Recognition of a β-strand edge in a Campylobacter protein by a minibinder

A lone lysine supplied the only positive charge in a largely hydrophobic site on the target, an RNA methyltransferase substrate-binding domain-containing protein from Campylobacter. Every structure and binding outcome described here came from prediction, and none from measurement.

Target sequence: MIIYGKQLFLHIIKNYKKNVKTVYLAKECDKALFSQIVGVGAPIKRVDNQKAQALARGGNHQGFLAEVKEFEFKSIDEIKKQNFIAVLCGLSDVGNIGAIVRTAYALGCGGIVVVAKNLAMEGILRASSAAAYEANIALVED

Starting binder, 71 residues: SRADELIAELARLGKNILVFRPGKVVSVGGEEPLFRADASYDPETNELRVRFTSRDPELAARLNEAFGLDQ

A model of the two together, with the target as the first chain:
């Protein structure tokens, strides 16, 4: 999946560099930032704004994008091992879901169940400040 | 529903559960829940109020700040 935007990009390359498959740059960056990006160890591809826009699917990329590992959902059996569980029912707004994931994780919630047909995990990663990588998240269709 | 069946099963296992629905948060737990959510709805003002209580007052404060309708 493609993550984009300077804030999420910097957070991912700093804290989750093992999840990064490819970096895409559509903007000049200073020497200190470029050195940090090289330190990720993933291929770096310079792209024009048209390609960056296509990768971001019209989102605000700010010249910084990465291909990252696909998100792996946990099983319900793994969630059942946890003592404090959040269940998100009938929510469709990715911003709201991501905010709940971030806050629930910070409060010590060991498992999160999202009841939906699908979930846009790029948006969840953005809205949770990547806390979704740390949380145990299951997706269940109702 | 499958979600309701899952919530009921987790409750039988003694889990502490927060259930988030559009405009509503409910706690579900066993005999000694870590927290409770109390919701009230005023049909004249169309106001929904949610308050969390817990034997851990720091958790209650954090839940009310994060998810509650504040006073």

In the starting model, the binder's first strand paired with the target's backbone from Asn83 to Cys89. Its first helix lay against the target's Ile76, Val115 and that lysine, Lys80, while its second helix met Thr103 and Leu107. Substitutions always refer to the binder.

Step 1. By the model's reckoning, K15A+R21K bound more strongly than the starting design. In the loop before the binder's first strand, Ala15 gave up lysine's hydrogen bonds to the backbone of target Lys80 and Gln82 but still packed against Ile85. Binder Asn16 gained a hydrogen bond to the target's Asn83 backbone, and Lys21 rested on target Cys89 as arginine had. Neither substitution could be credited alone, and the pair became the running best.

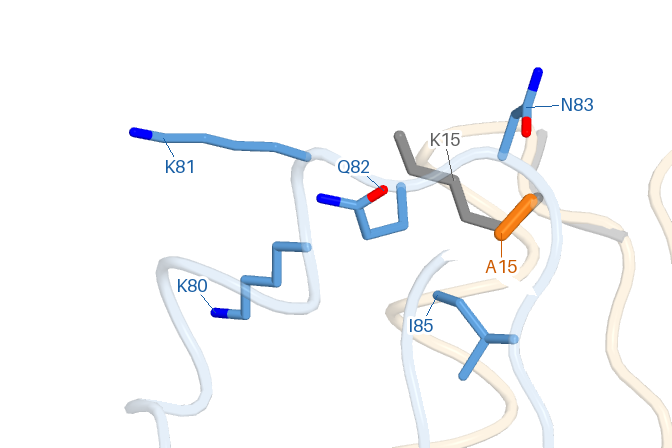
K15A is shown near target Lys80, Gln82 and Ile85, with the old side chain gray, the new one orange and target residues blue. In every panel, a dashed line is a polar contact in that particular model; only those that persist from model to model count as bonds in the text.

Step 2. L10E was dropped, with far worse binding predicted. Glutamate in the first helix still touched target Lys80 and Ile85, as leucine had, but binder Glu9 lost its salt bridge to Lys80, and binder Ala3 and Leu13 lost packing. New contacts from binder Ser1 and Ile17 did not compensate. Placing a carboxylate against hydrophobic Ile85 probably cost more than the nearby lysine could repay.

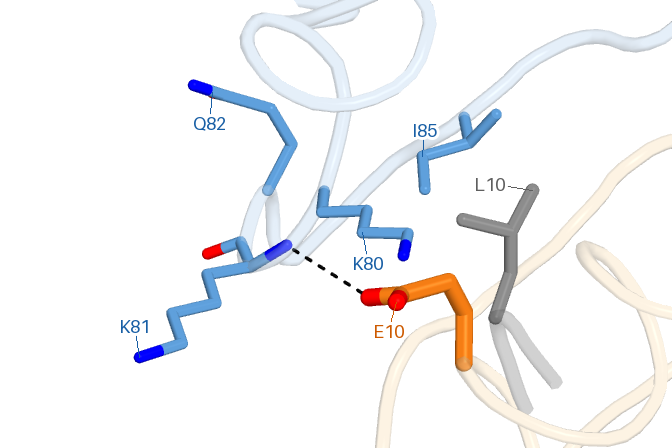
L10E is shown with target Lys80 and Ile85.

Step 3. For G23K, the computed verdict was beneficial. Neither residue at this loop position touched the target steadily. Binder Ile17 gained packing on target Ile85, while Asn16 lost the bond acquired in step 1. The contacts offered no clear explanation, but Lys23 joined the running best.

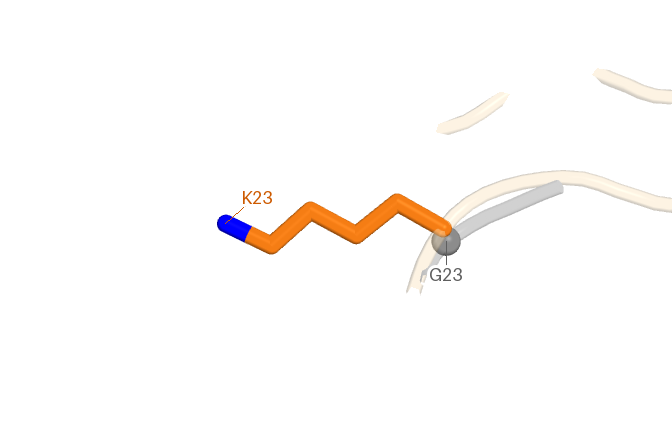
G23K is shown, with no target residue near enough to draw.

Step 4. The model judged A3V+L18M a far weaker binder than the running best. On the strand, Met18 preserved leucine's backbone pairing and its packing on target Phe84. In the first helix, Val3 still met target Val115, but the backbone hydrogen bonds from binder positions 2 and 3 to target Asp142 disappeared. The branched valine may have crowded the helix tip, although methionine could have contributed.

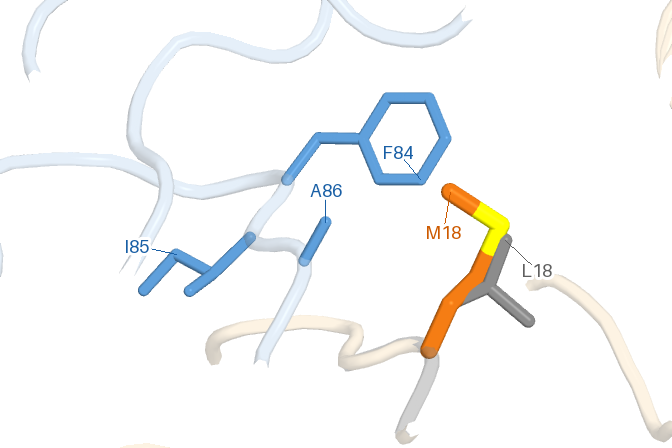
L18M is shown with target Phe84, Ile85 and Ala86.

Step 5. R2M+F20Y+K21Q+F67Y was set aside, being expected to bind far worse. No reliable pose emerged. Previously, binder Arg2 had bonded to target Asp142, Lys21 had touched Cys89, Phe20 had packed on Leu88 and Ile100, and Phe67 on Thr103, Ala104 and Leu107. Two new hydroxyls may have suited this hydrophobic surface poorly, but the cause was not isolated.

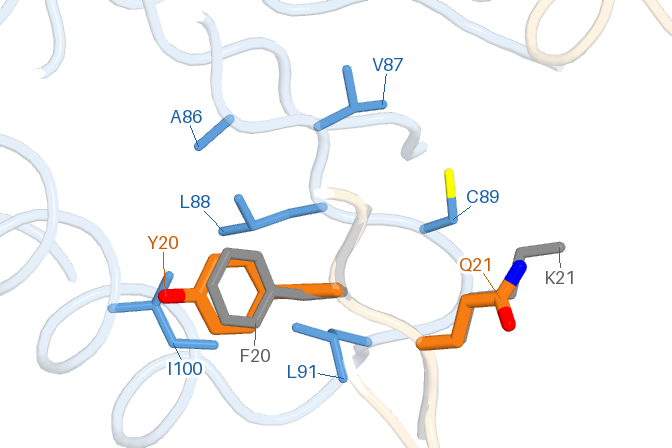
F20Y and K21Q are shown with target Leu88, Cys89 and Ile100.

Step 6. E9Q+F67A was predicted to be strongly detrimental. Neutral Gln9 lost the salt bridge and hardly reached target Lys80. In the second helix, Ala67 only grazed target Leu107, where phenylalanine had covered three residues. Binder Tyr41 found new contacts with target Asn96 and Ile100, but losing both a charge pair and a large hydrophobic contact apparently outweighed them.

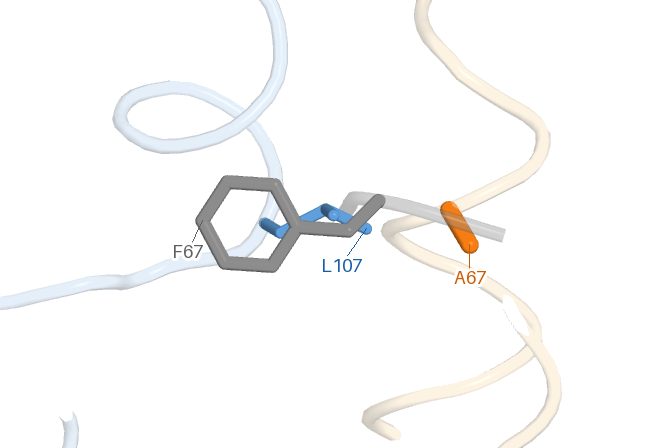
F67A is shown beside target Leu107, with the old binder laid onto the new pose.

Step 7. As modelled, I17V+P22A bound much more weakly than the running best. Val17 kept the strand's contact with target Val87 but lost Ile85. Just past the strand, proline had packed on target Gly90 and Leu91, which Ala22 merely brushed. Proline's rigid ring may have both shaped the loop and filled this corner, though it was not tested alone.

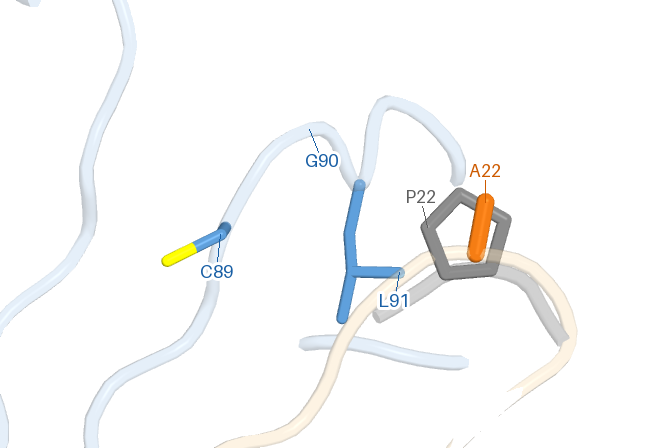
P22A is shown with target Cys89, Gly90 and Leu91.

Step 8. I17E+L18Y+K21A+F67E was discarded, its predicted binding far poorer. The model could not place the binder with confidence. Glutamates replaced side chains that had packed on target Ile85 and Val87 and around Leu107, while the residues facing Phe84 and Cys89 also changed. Charge on two hydrophobic patches was a plausible cause.

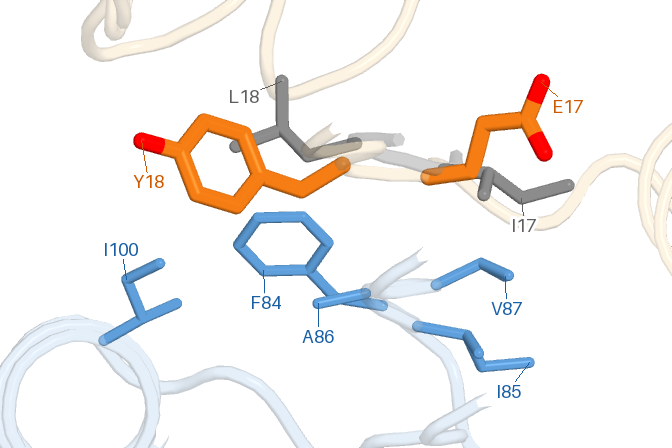
L18Y and I17E are shown with target Phe84, Ile85 and Val87.

Step 9. The computed verdict on E32D was inconsequential. This loop position kept its charge and made no lasting target contact in either form. Binder Ile17 and Leu18 lost packing on target Ile85 and Phe84, respectively, suggesting that those contacts were dispensable. Glu32 was retained.

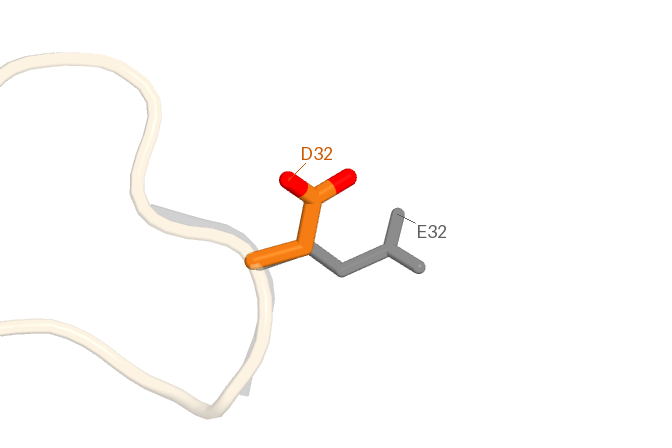
E32D is shown, with no target residue within drawing range.

Step 10. By the model's estimate, R62L was about as good a binder as the running best. Arginine in the second helix had packed on target Leu107, whereas leucine scarcely touched it. That contact seemed to contribute little in this design, and Arg62 stayed.

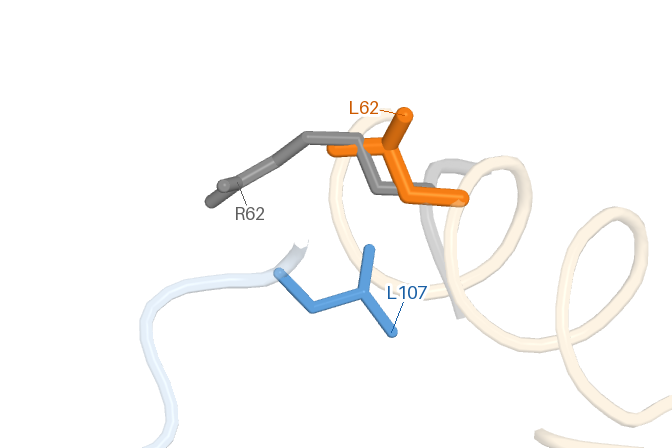
R62L is shown with target Leu107.

Step 11. L10K+F20W was rejected, with much worse binding expected. No dependable pose was found. Lysine put a positive charge where leucine had met target Lys80 and Ile85, and tryptophan enlarged the ring that had fitted against Leu88 and Ile100. Repulsion, crowding or both could have been responsible.

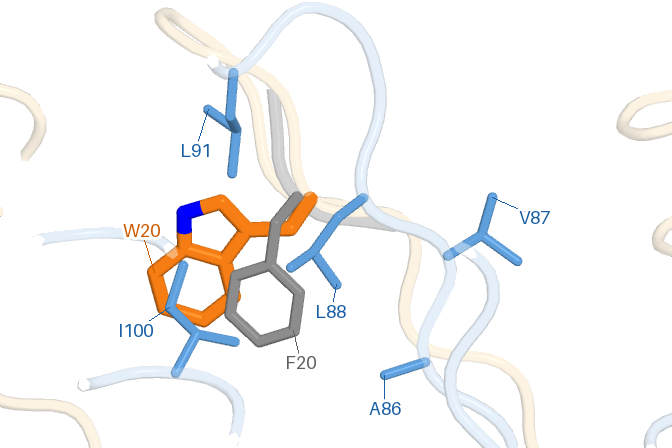
F20W is shown with target Leu88, Leu91 and Ile100.

Step 12. I17V+F20K+R55D+N64Y proved strongly detrimental in the prediction. Lys20 preserved the backbone pairing and contact with target Leu88 but lost Ile100. Val17 made only glancing contacts, and binder Phe67 shifted from target Thr103 and Leu107 toward Ala86. Positions 55 and 64 had no steady target contact before or after. Lysine was the likeliest culprit, suggesting that backbone pairing needed hydrophobic support.

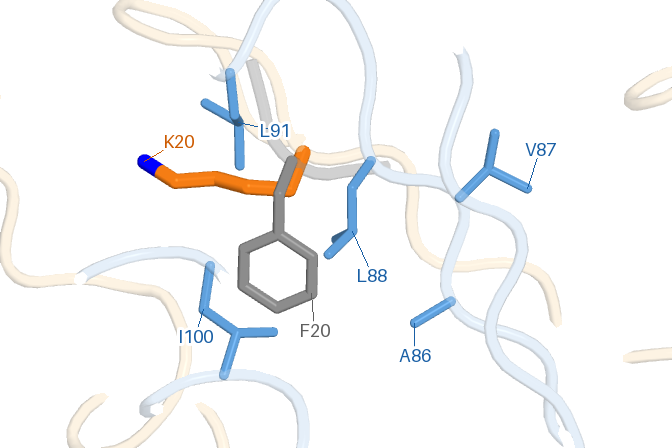
F20K is shown with target Leu88 and Ile100.

Step 13. The model rated A15P+I17V+K21R+E31K far weaker than the running best. Its pose was too uncertain to interpret. Arg21 restored a starting residue, position 31 had made no steady target contact, and Val17 had allowed a pose before. Suspicion therefore fell on Pro15, which may have distorted the entry to the strand where alanine had packed on target Asn83 and Ile85.

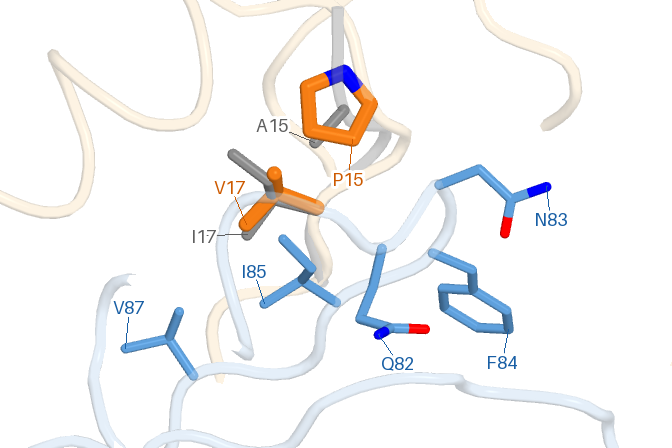
A15P and I17V are shown with target Asn83, Ile85 and Val87.

Step 14. I17V+S27A+E47R+A66G was kept, with better binding predicted. Val17 held target Val87 but released Ile85, and Gly66 traded alanine's packing on Leu107 for a faint touch on Thr103. Strand positions 27 and 47 made no steady target contact. The contacts did not explain the gain, and all four substitutions entered the running best together. Valine was evidently tolerable at position 17, which pointed toward its companions in the earlier losses.

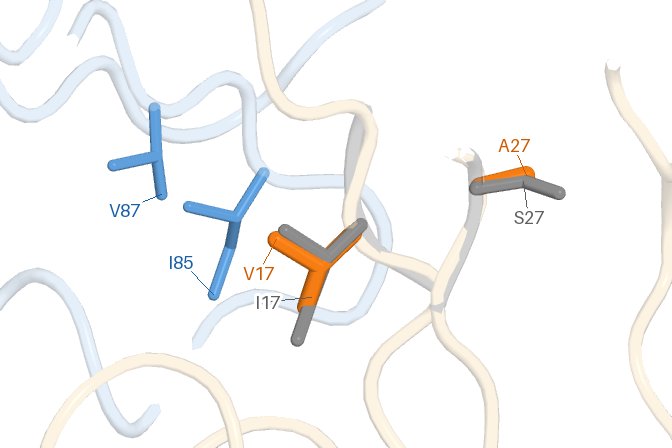
I17V and S27A are shown, along with target Ile85 and Val87.

Step 15. For R62W, the computed verdict was strongly detrimental. In the new running best, Arg62 both packed on target Leu107 and donated a hydrogen bond to the Ala106 backbone. Tryptophan lost that bond and barely reached Leu107. Since leucine had been tolerated in step 10, the penalty may have reflected the rigid indole's bulk or a greater role for arginine in this design.

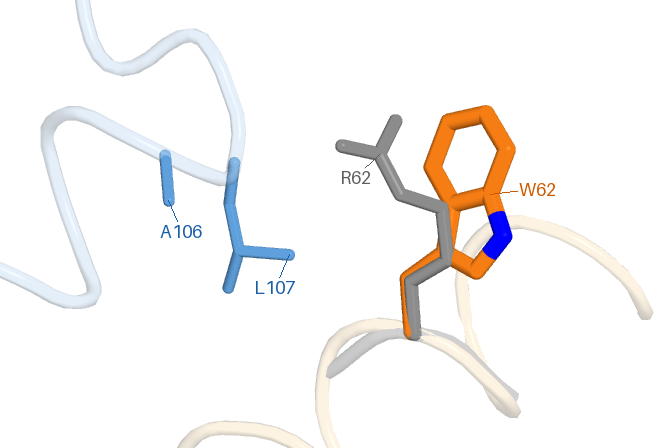
R62W is shown with target Ala106 and Leu107.

Step 16. By the model's reckoning, F20Y+K21E+A37V+R62K bound far more weakly than the running best. Tyr20 kept phenylalanine's contacts, but binder Phe67 lost target Ile100. Glu21 only skimmed target Cys89, and Lys62 lost the Ala106 bond and most contact with Leu107. Position 37 made no steady contact in either form. Several small losses may have added up.

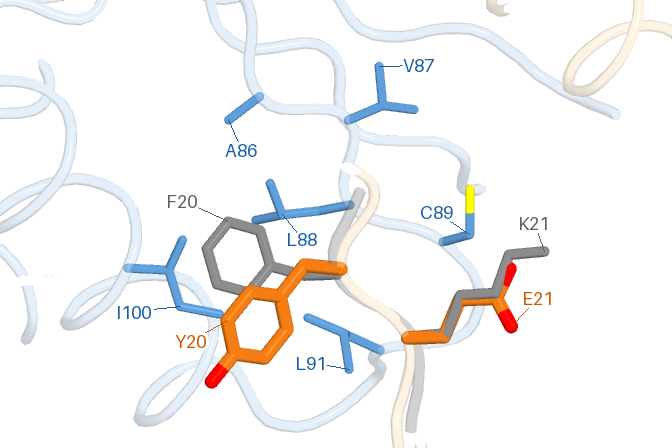
F20Y and K21E are shown with target Leu88, Cys89 and Ile100.

The best design overall was that of step 14, carrying K15A+I17V+R21K+G23K+S27A+E47R+A66G. It had a confidently modelled interface and was predicted to bind far better than the start.

Final sequence: SRADELIAELARLGANVLVFKPKKVVAVGGEEPLFRADASYDPETNRLRVRFTSRDPELAARLNEGFGLDQ

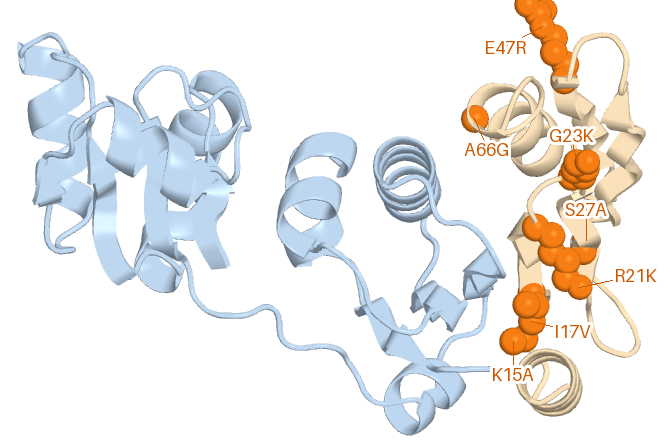
The final complex is shown with the target pale blue, the binder pale orange and side chains that differ from the start as orange spheres.

The predictions favored a binder that paired its backbone with the target's Asn83–Cys89 edge through Asn16, Leu18 and Phe20, and covered both flanks with well-fitted hydrophobic side chains. On one flank, binder Leu10 met target Ile85 and Lys80, Val17 or Ile17 met Val87, and acidic Glu9 paired with Lys80. On the other, binder Phe20 lay on target Leu88 and Ile100, Phe67 covered the helix from Ile100 to Leu107, and Arg62 reached the Ala106 backbone. The favored designs also had a small Ala3 near target Asp142, alanine at 15, a long basic residue at 21 and Pro22 against target Leu91.

The clearest things to avoid were glutamate at position 10 and tryptophan at 62. Every variant that altered Phe20 or Phe67 was also predicted to bind far worse, as were those with Val3, Pro15 or Ala22, although these were only ever tested alongside other substitutions.